Designing a nanobody against NifW

The target is the nitrogenase-stabilizing/protective protein NifW from Gammaproteobacteria.

Target sequence: MEQALDYFEIGYESKFINEHRSQIVKRFNGNLILAKPDDWFAARRTLKNAYCKVQRSQFTKETRQACRGCTTCQRC

Starting nanobody, numbered sequentially along the chain: QVQLQESGGGLVQAGGSLRLSCAASGSSLSNYPITWYRQAPGKQREWVATMLSEDMAIYASSVEGRFTLSRDNAKNTVYLQMNSLKPEDTAVYYCNLKENGVFYWGQGTQVTVSS

Backbone model:
């Protein structure tokens, strides 16, 4: 997983990958079926979206509400 | 020093099949994503497929269902099986490996699909 994120130039935290690897992989595979990427940028977006979705699911309820309108994988 | 060597290209009739090989020396392919690109004359290089891990491969929509990636770790080689080939698949095919921020490319193998 880390090698794939490095390949697509997506920033990540190693602790987060170690804790959530299977969740990210499962979501990425599901997103590929729906997105059907046809270039590197589309494939990158598919992986980034999977990583961000799992990352957001780990936010507390208060943190999620405070980050309304966030368009990145970073906490607001 | 990582070196990549593509092989298996050639001339084939439309509807035919070819299997390309990407053999590596100086690094283990099992540790890094391997990508196939292709470039037709007068066009930009186009992404074809990436083997992200041993059990995870992704394909451009133009080749999905026709092309299949596989790996032989004992031979340190990745394969691209190309079925139902079309004239539009005519290109030089390159394999690519990214190791520690550095991209390594093979010299390419020519695939020509006649109608």
């Amino acid at each position: 997983m880390e090698q794939a994120l490095d390949y697509f130039e997506i920033g990540y935290e190693s602790k987060f990958i170690n804790e959530h690897r299977s969740q990210i992989v499962k979501r990425f595979n599901g997103n590929l079926i729906l997105a059907k990427p046809d270039d590197w940028f589309a494939a990158r977006r598919t992986l980034k979206n999977a990583y961000c979705k799992v990352q957001r699911s780990q936010f507390t309820k208060e943190t999620r509400q405070a980050c309304r309108g966030c368009t990145t994988c970073q906490r607001c | 020093q990582v070196q990549l060597q593509e092989s298996g290209g050639g001339l084939v009739q439309a509807g035919g099949s070819l299997r390309l090989s990407c053999a590596a020396s100086g690094s283990s392919l099992s540790n890094y994503p391997i990508t196939w690109y292709r470039q037709a004359p007068g066009k930009q290089r186009e992404w074809v497929a990436t083997m992200l891990s041993e059990d995870m491969a992704i394909y451009a929509s133009s080749v999905e269902g026709r092309f299949t990636l596989s790996r032989d770790n004992a031979k340190n080689t990745v394969y691209l099986q190309m079925n139902s080939l079309k004239p539009e698949d005519t290109a030089v095919y390159y394999c690519n490996l990214k190791e520690n921020g550095v991209f390594y490319w093979g010299q390419g193998t020519q695939v020509t699909v006649s109608s």

All structures and outcomes here are computational predictions, untested by experiment.

1. Honestly, M56G+F103N looks like a step backward in predicted binding. The changes remove a hydrophobic side chain from CDR2 and an aromatic ring from CDR3. Neither this candidate nor its parent, the starting design, settles into a reliable pose, so contacts cannot explain the difference.

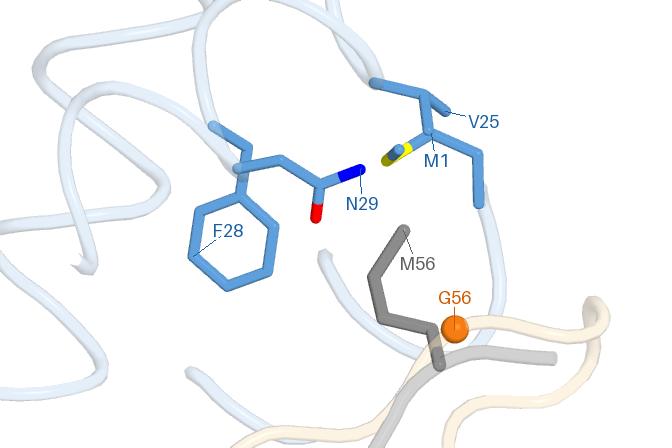
M56G near target M1, V25, F28 and N29, with the old side chain in gray, the new residue in orange and the target in blue. Throughout, dashed lines are the polar contacts of just the one model drawn; the description keeps to bonds found in a majority of the models.

2. Y32I+T35P makes predicted binding about the same. Both changes lie in CDR1, where I32 finds no consistent partner and P35 only grazes target Y7. Proline has no hydroxyl to offer that tyrosine. The starting design remains the parent.

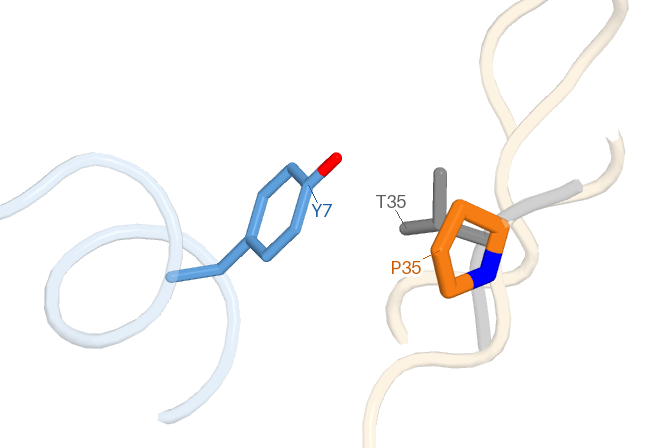
T35P beside target Y7.

3. What L52K+F103S does to predicted binding is weaken it. A leucine in CDR2 becomes charged, and the CDR3 ring gives way to a small polar group. Losing hydrophobic surface may be the cost, as in candidate 1, but there is no dependable pose to check this against.

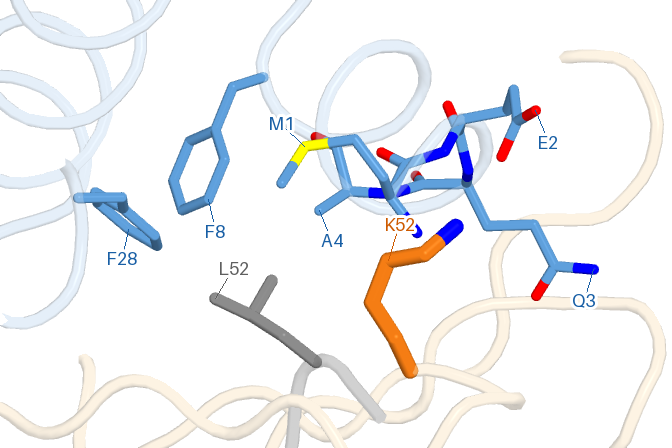
L52K near target M1, Q3, A4, F8 and F28.

4. With Y32K+P33F in place, modelled binding is weaker than for the parent. CDR1 gains a positive charge and, next to it, a bulky ring. The placement on the target is still uncertain, and we cannot tell which change is responsible.

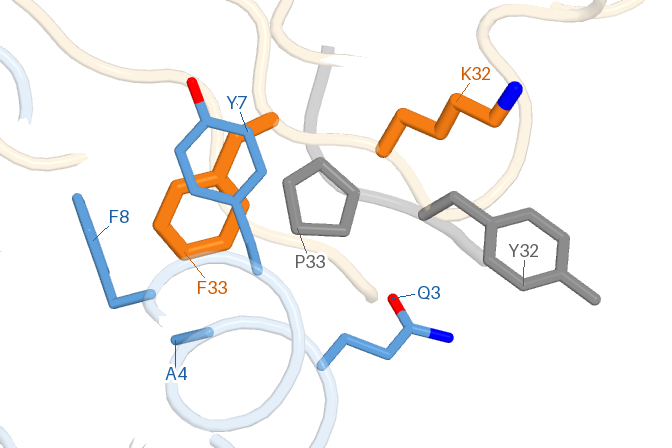
P33F+Y32K with target Q3, A4, Y7 and F8.

5. For predicted binding, P33V+F103Y is highly beneficial, and this candidate becomes the parent. A well-defined pose appears. In CDR1, the compact V33 rests against target Q3, A4 and Y7. In CDR3, Y103 lies against target Y7 and hydrogen bonds to its backbone and to target E9. Tyrosine plausibly suits this spot because it keeps the ring and adds a hydroxyl, although the credit belongs to the pair.

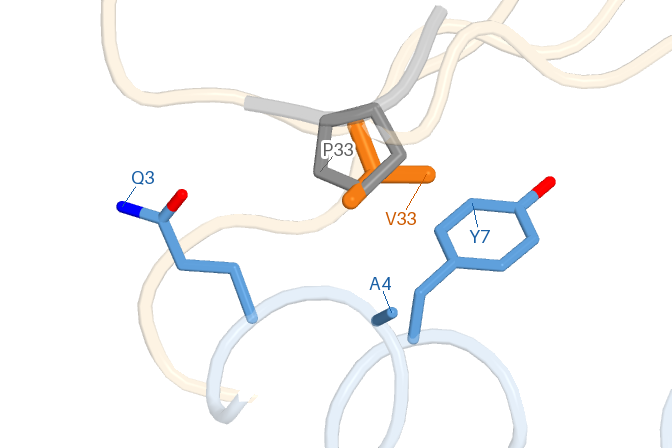
P33V with target Q3, A4 and Y7.

6. Honestly, Y32H+K98R looks like a large step backward in the model. Position 32 has no lasting contact before or after. In CDR3, R98 keeps the lysine's salt bridge and backbone hydrogen bond with target D6, but no longer packs against that residue. Elsewhere, binder Y37 and W47 lose target W40, and binder I58 loses target F8. Preserving a charge does not guarantee preserving the fit.

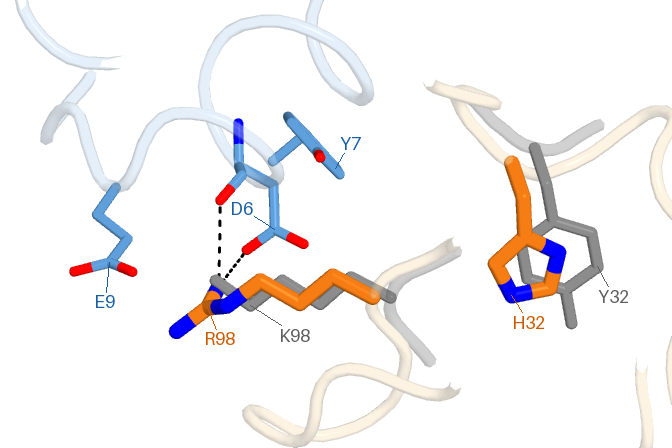
K98R+Y32H with target D6, Y7 and E9.

7. K98R+E99Y makes predicted binding much weaker. This time R98 loses target D6 altogether and merely brushes Y7 and E9, while neighboring binder position 99 stays unengaged. Binder T35 and Y37 lose their hydrogen bonds to target Y7, despite new packing by CDR2. Two poor results with R98 suggest that its broad tip fits less well than lysine's, though neither tests it alone.

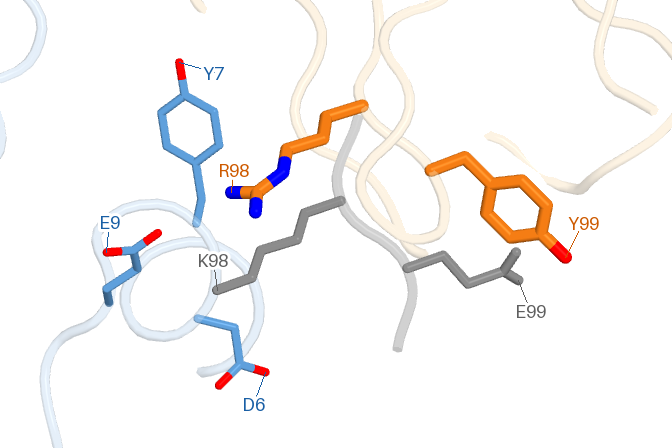
K98R+E99Y with target D6, Y7 and E9.

8. What T35V+I58V does to predicted binding is weaken it sharply. In the parent, T35 hydrogen bonds to target Y7, and I58 in CDR2 covers the hydrophobic patch of target F8, F28 and L32. Valine removes the hydroxyl from the first and shortens the second. Either loss could matter, and the candidate has no trustworthy pose.

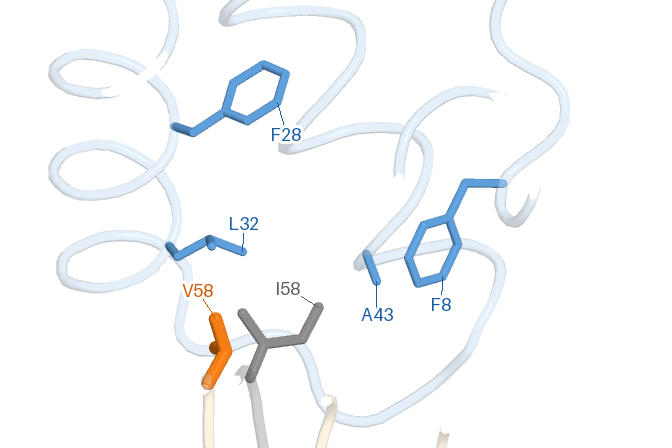
I58V with target F8, F28, L32 and A43.

9. With T50I+I58L in place, modelled binding is far weaker than for the parent. Both CDR2 positions lose target F8: I50 just grazes target Y7, and L58 retains only F28 and L32. Binder L52 and D55 gain contacts, but the hydrogen bonds from T35 and Y37 to target Y7 disappear. Shape seems to matter here as well as hydrophobicity.

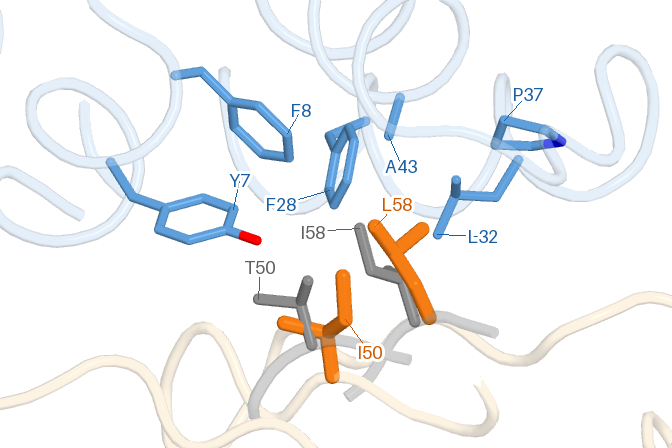
I58L+T50I with target Y7, F8, F28, L32, P37 and A43.

10. For predicted binding, L52R+Y59W is very harmful. In CDR2, L52 sits against target A4 and F28, whereas R52 scarcely reaches A4. Position 59 only skims target P37 with either ring, and binder Y37 loses target W40. A charged side chain is probably a poor match for the nonpolar surface that leucine covers.

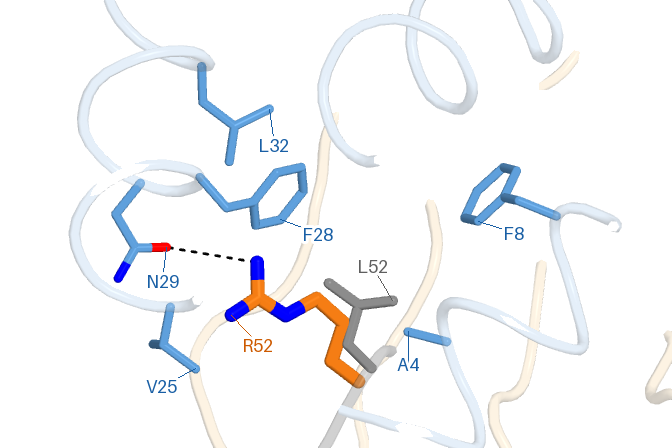
L52R with target A4, F8, V25, F28, N29 and L32.

11. Honestly, Y32S+N96Y looks like a major step backward for predicted binding. Position 32 again has no regular partner. In CDR3, N96 packs against target Y7 and hydrogen bonds to it, while Y96 does neither. Binder T35 and Y37 lose their bonds to Y7 too, although N31 and L52 gain contacts. The larger ring may not fit this polar cluster.

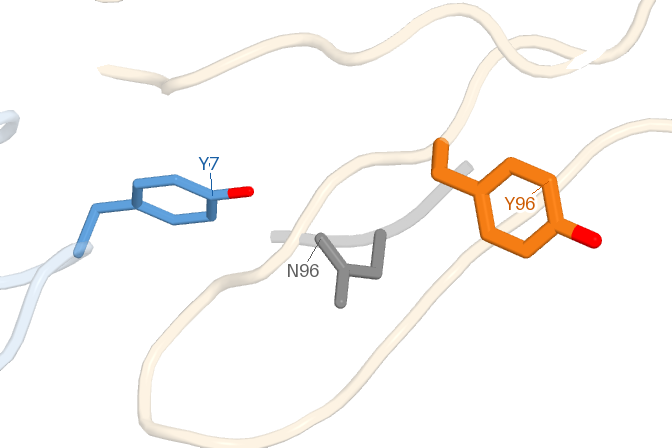
N96Y beside target Y7.

12. V33F+T50I makes modelled binding far weaker, and the pose becomes unreliable. The parent fits V33 against target Q3, A4 and Y7, and T50 against target F8. Both replacements are larger, so crowding is a reasonable guess. Each has also appeared in an earlier unfavorable pair, never alone.

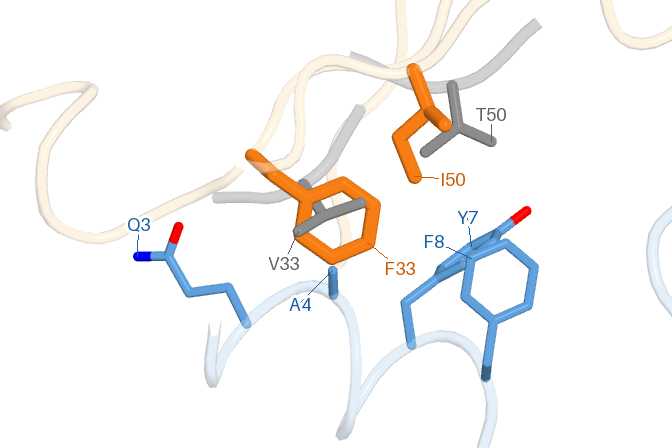
V33F+T50I with target Q3, A4, Y7 and F8.

13. What T50W+K98H does to predicted binding is weaken it. W50 trades target F8 for a hydrogen bond to Y7 and packing against Y7, D39, W40 and A43. The shorter, mostly neutral H98 still touches target Y7 but gives up D6, and binder T35 and Y37 lose their bonds to Y7. The new contacts apparently fail to repay these losses.

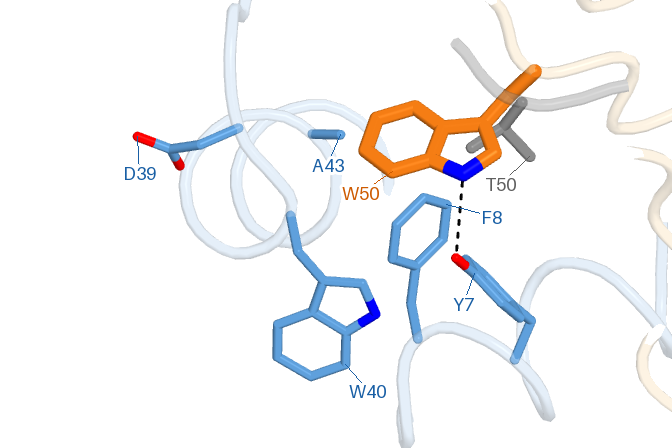
T50W with target Y7, F8, D39, W40 and A43.

14. With Y59M+N96I in place, predicted binding is much weaker than for the parent. Position 59 remains marginal at target P37. I96 has no side-chain hydrogen-bonding group and loses target Y7, as do the bonds from binder T35 and Y37. The echo of candidate 11 suggests that a small polar residue at 96 helps hold this network together.

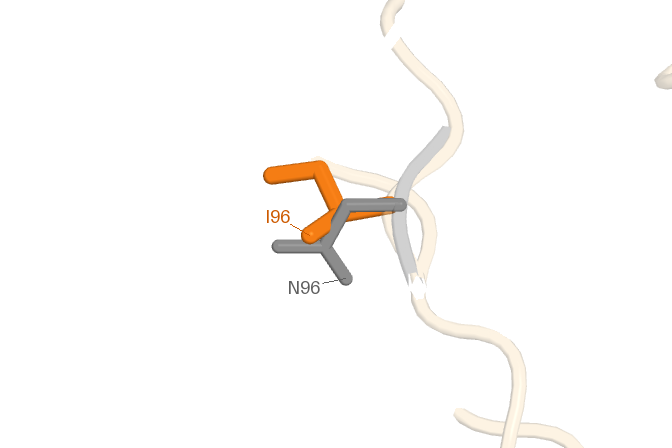
N96I, with the old binder laid onto the new pose and no target residue close enough to draw.

15. For predicted binding, S53D+I58M is beneficial, and this candidate becomes the parent. In CDR2, S53 has no stable contact, whereas D53 touches target M1 and hydrogen bonds to its backbone. M58 keeps target F8, F28 and L32 and adds A43, perhaps because its flexible chain reaches farther along the patch. Binder A60 loses target D38. Either change, or both, could account for the gain.

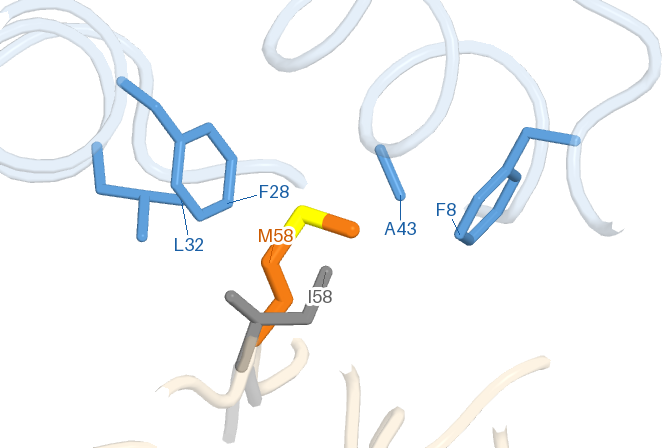
I58M with target F8, F28, L32 and A43.

16. Honestly, V33Y+M58W looks like a large step backward in predicted binding, and the pose shifts. Y33 leaves target Q3 and A4, packing against Y7, F8 and W40 and bonding to the backbone of D39 and W40. W58 abandons target F8, F28 and A43, keeps L32 and picks up K36 and P37. The two rings seem too bulky for the parent's arrangement.

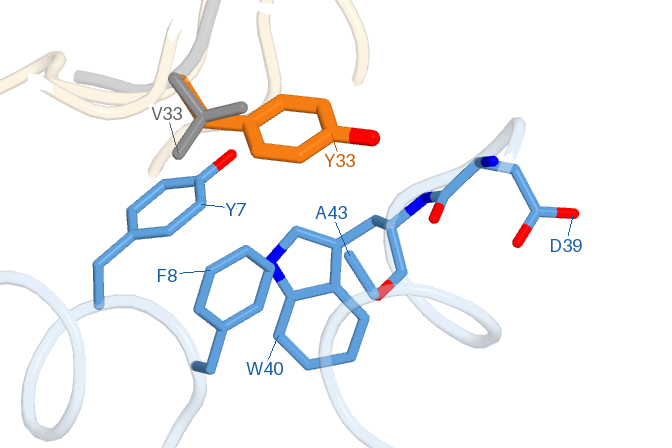
V33Y with target Y7, F8, D39, W40 and A43, the old binder laid onto the new pose.

The best design overall is candidate 15, which carries P33V+S53D+I58M+F103Y. It has a confidently modelled interface and is predicted to bind far better than the starting nanobody.

Final sequence: QVQLQESGGGLVQAGGSLRLSCAASGSSLSNYVITWYRQAPGKQREWVATMLDEDMAMYASSVEGRFTLSRDNAKNTVYLQMNSLKPEDTAVYYCNLKENGVYYWGQGTQVTVSS

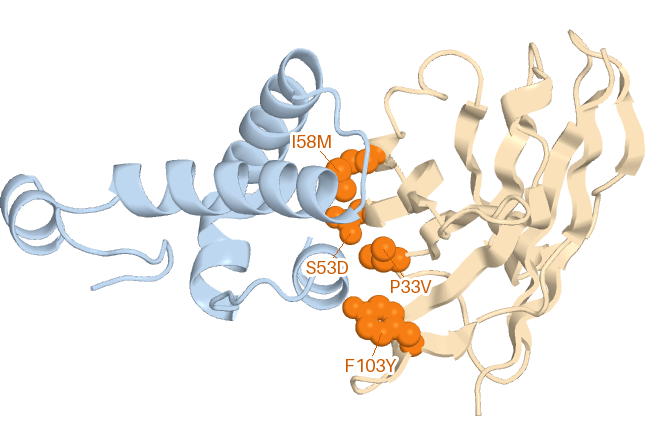
The final complex, with the target in pale blue, the binder in pale orange and the side chains that differ from the start as orange spheres.

What does NifW want from a binder? The predictions favor surrounding target Y7 with hydrogen-bonding side chains: binder T35, Y37, N96 and Y103, the last also reaching target E9. Beside them, they favor a compact V33 against target Q3 and A4, and a lysine at 98 paired with target D6.

On the hydrophobic patch of target F8, F28 and L32, they favor a small T50 and aliphatic residues at 52, 56 and 58, with methionine at 58 in the best design. Binder D53 adds a bond to the backbone of target M1, while framework Y37 and W47 cover target W40.

Since every change comes in a pair, the cautions are inferences. The predictions argue against aromatic rings at 33, larger residues at 50, positive charge at 52, and valine, leucine or tryptophan at 58. They also discourage replacing N96 or K98, removing the ring at 103, and gaining new contacts at the expense of the hydrogen bonds around target Y7.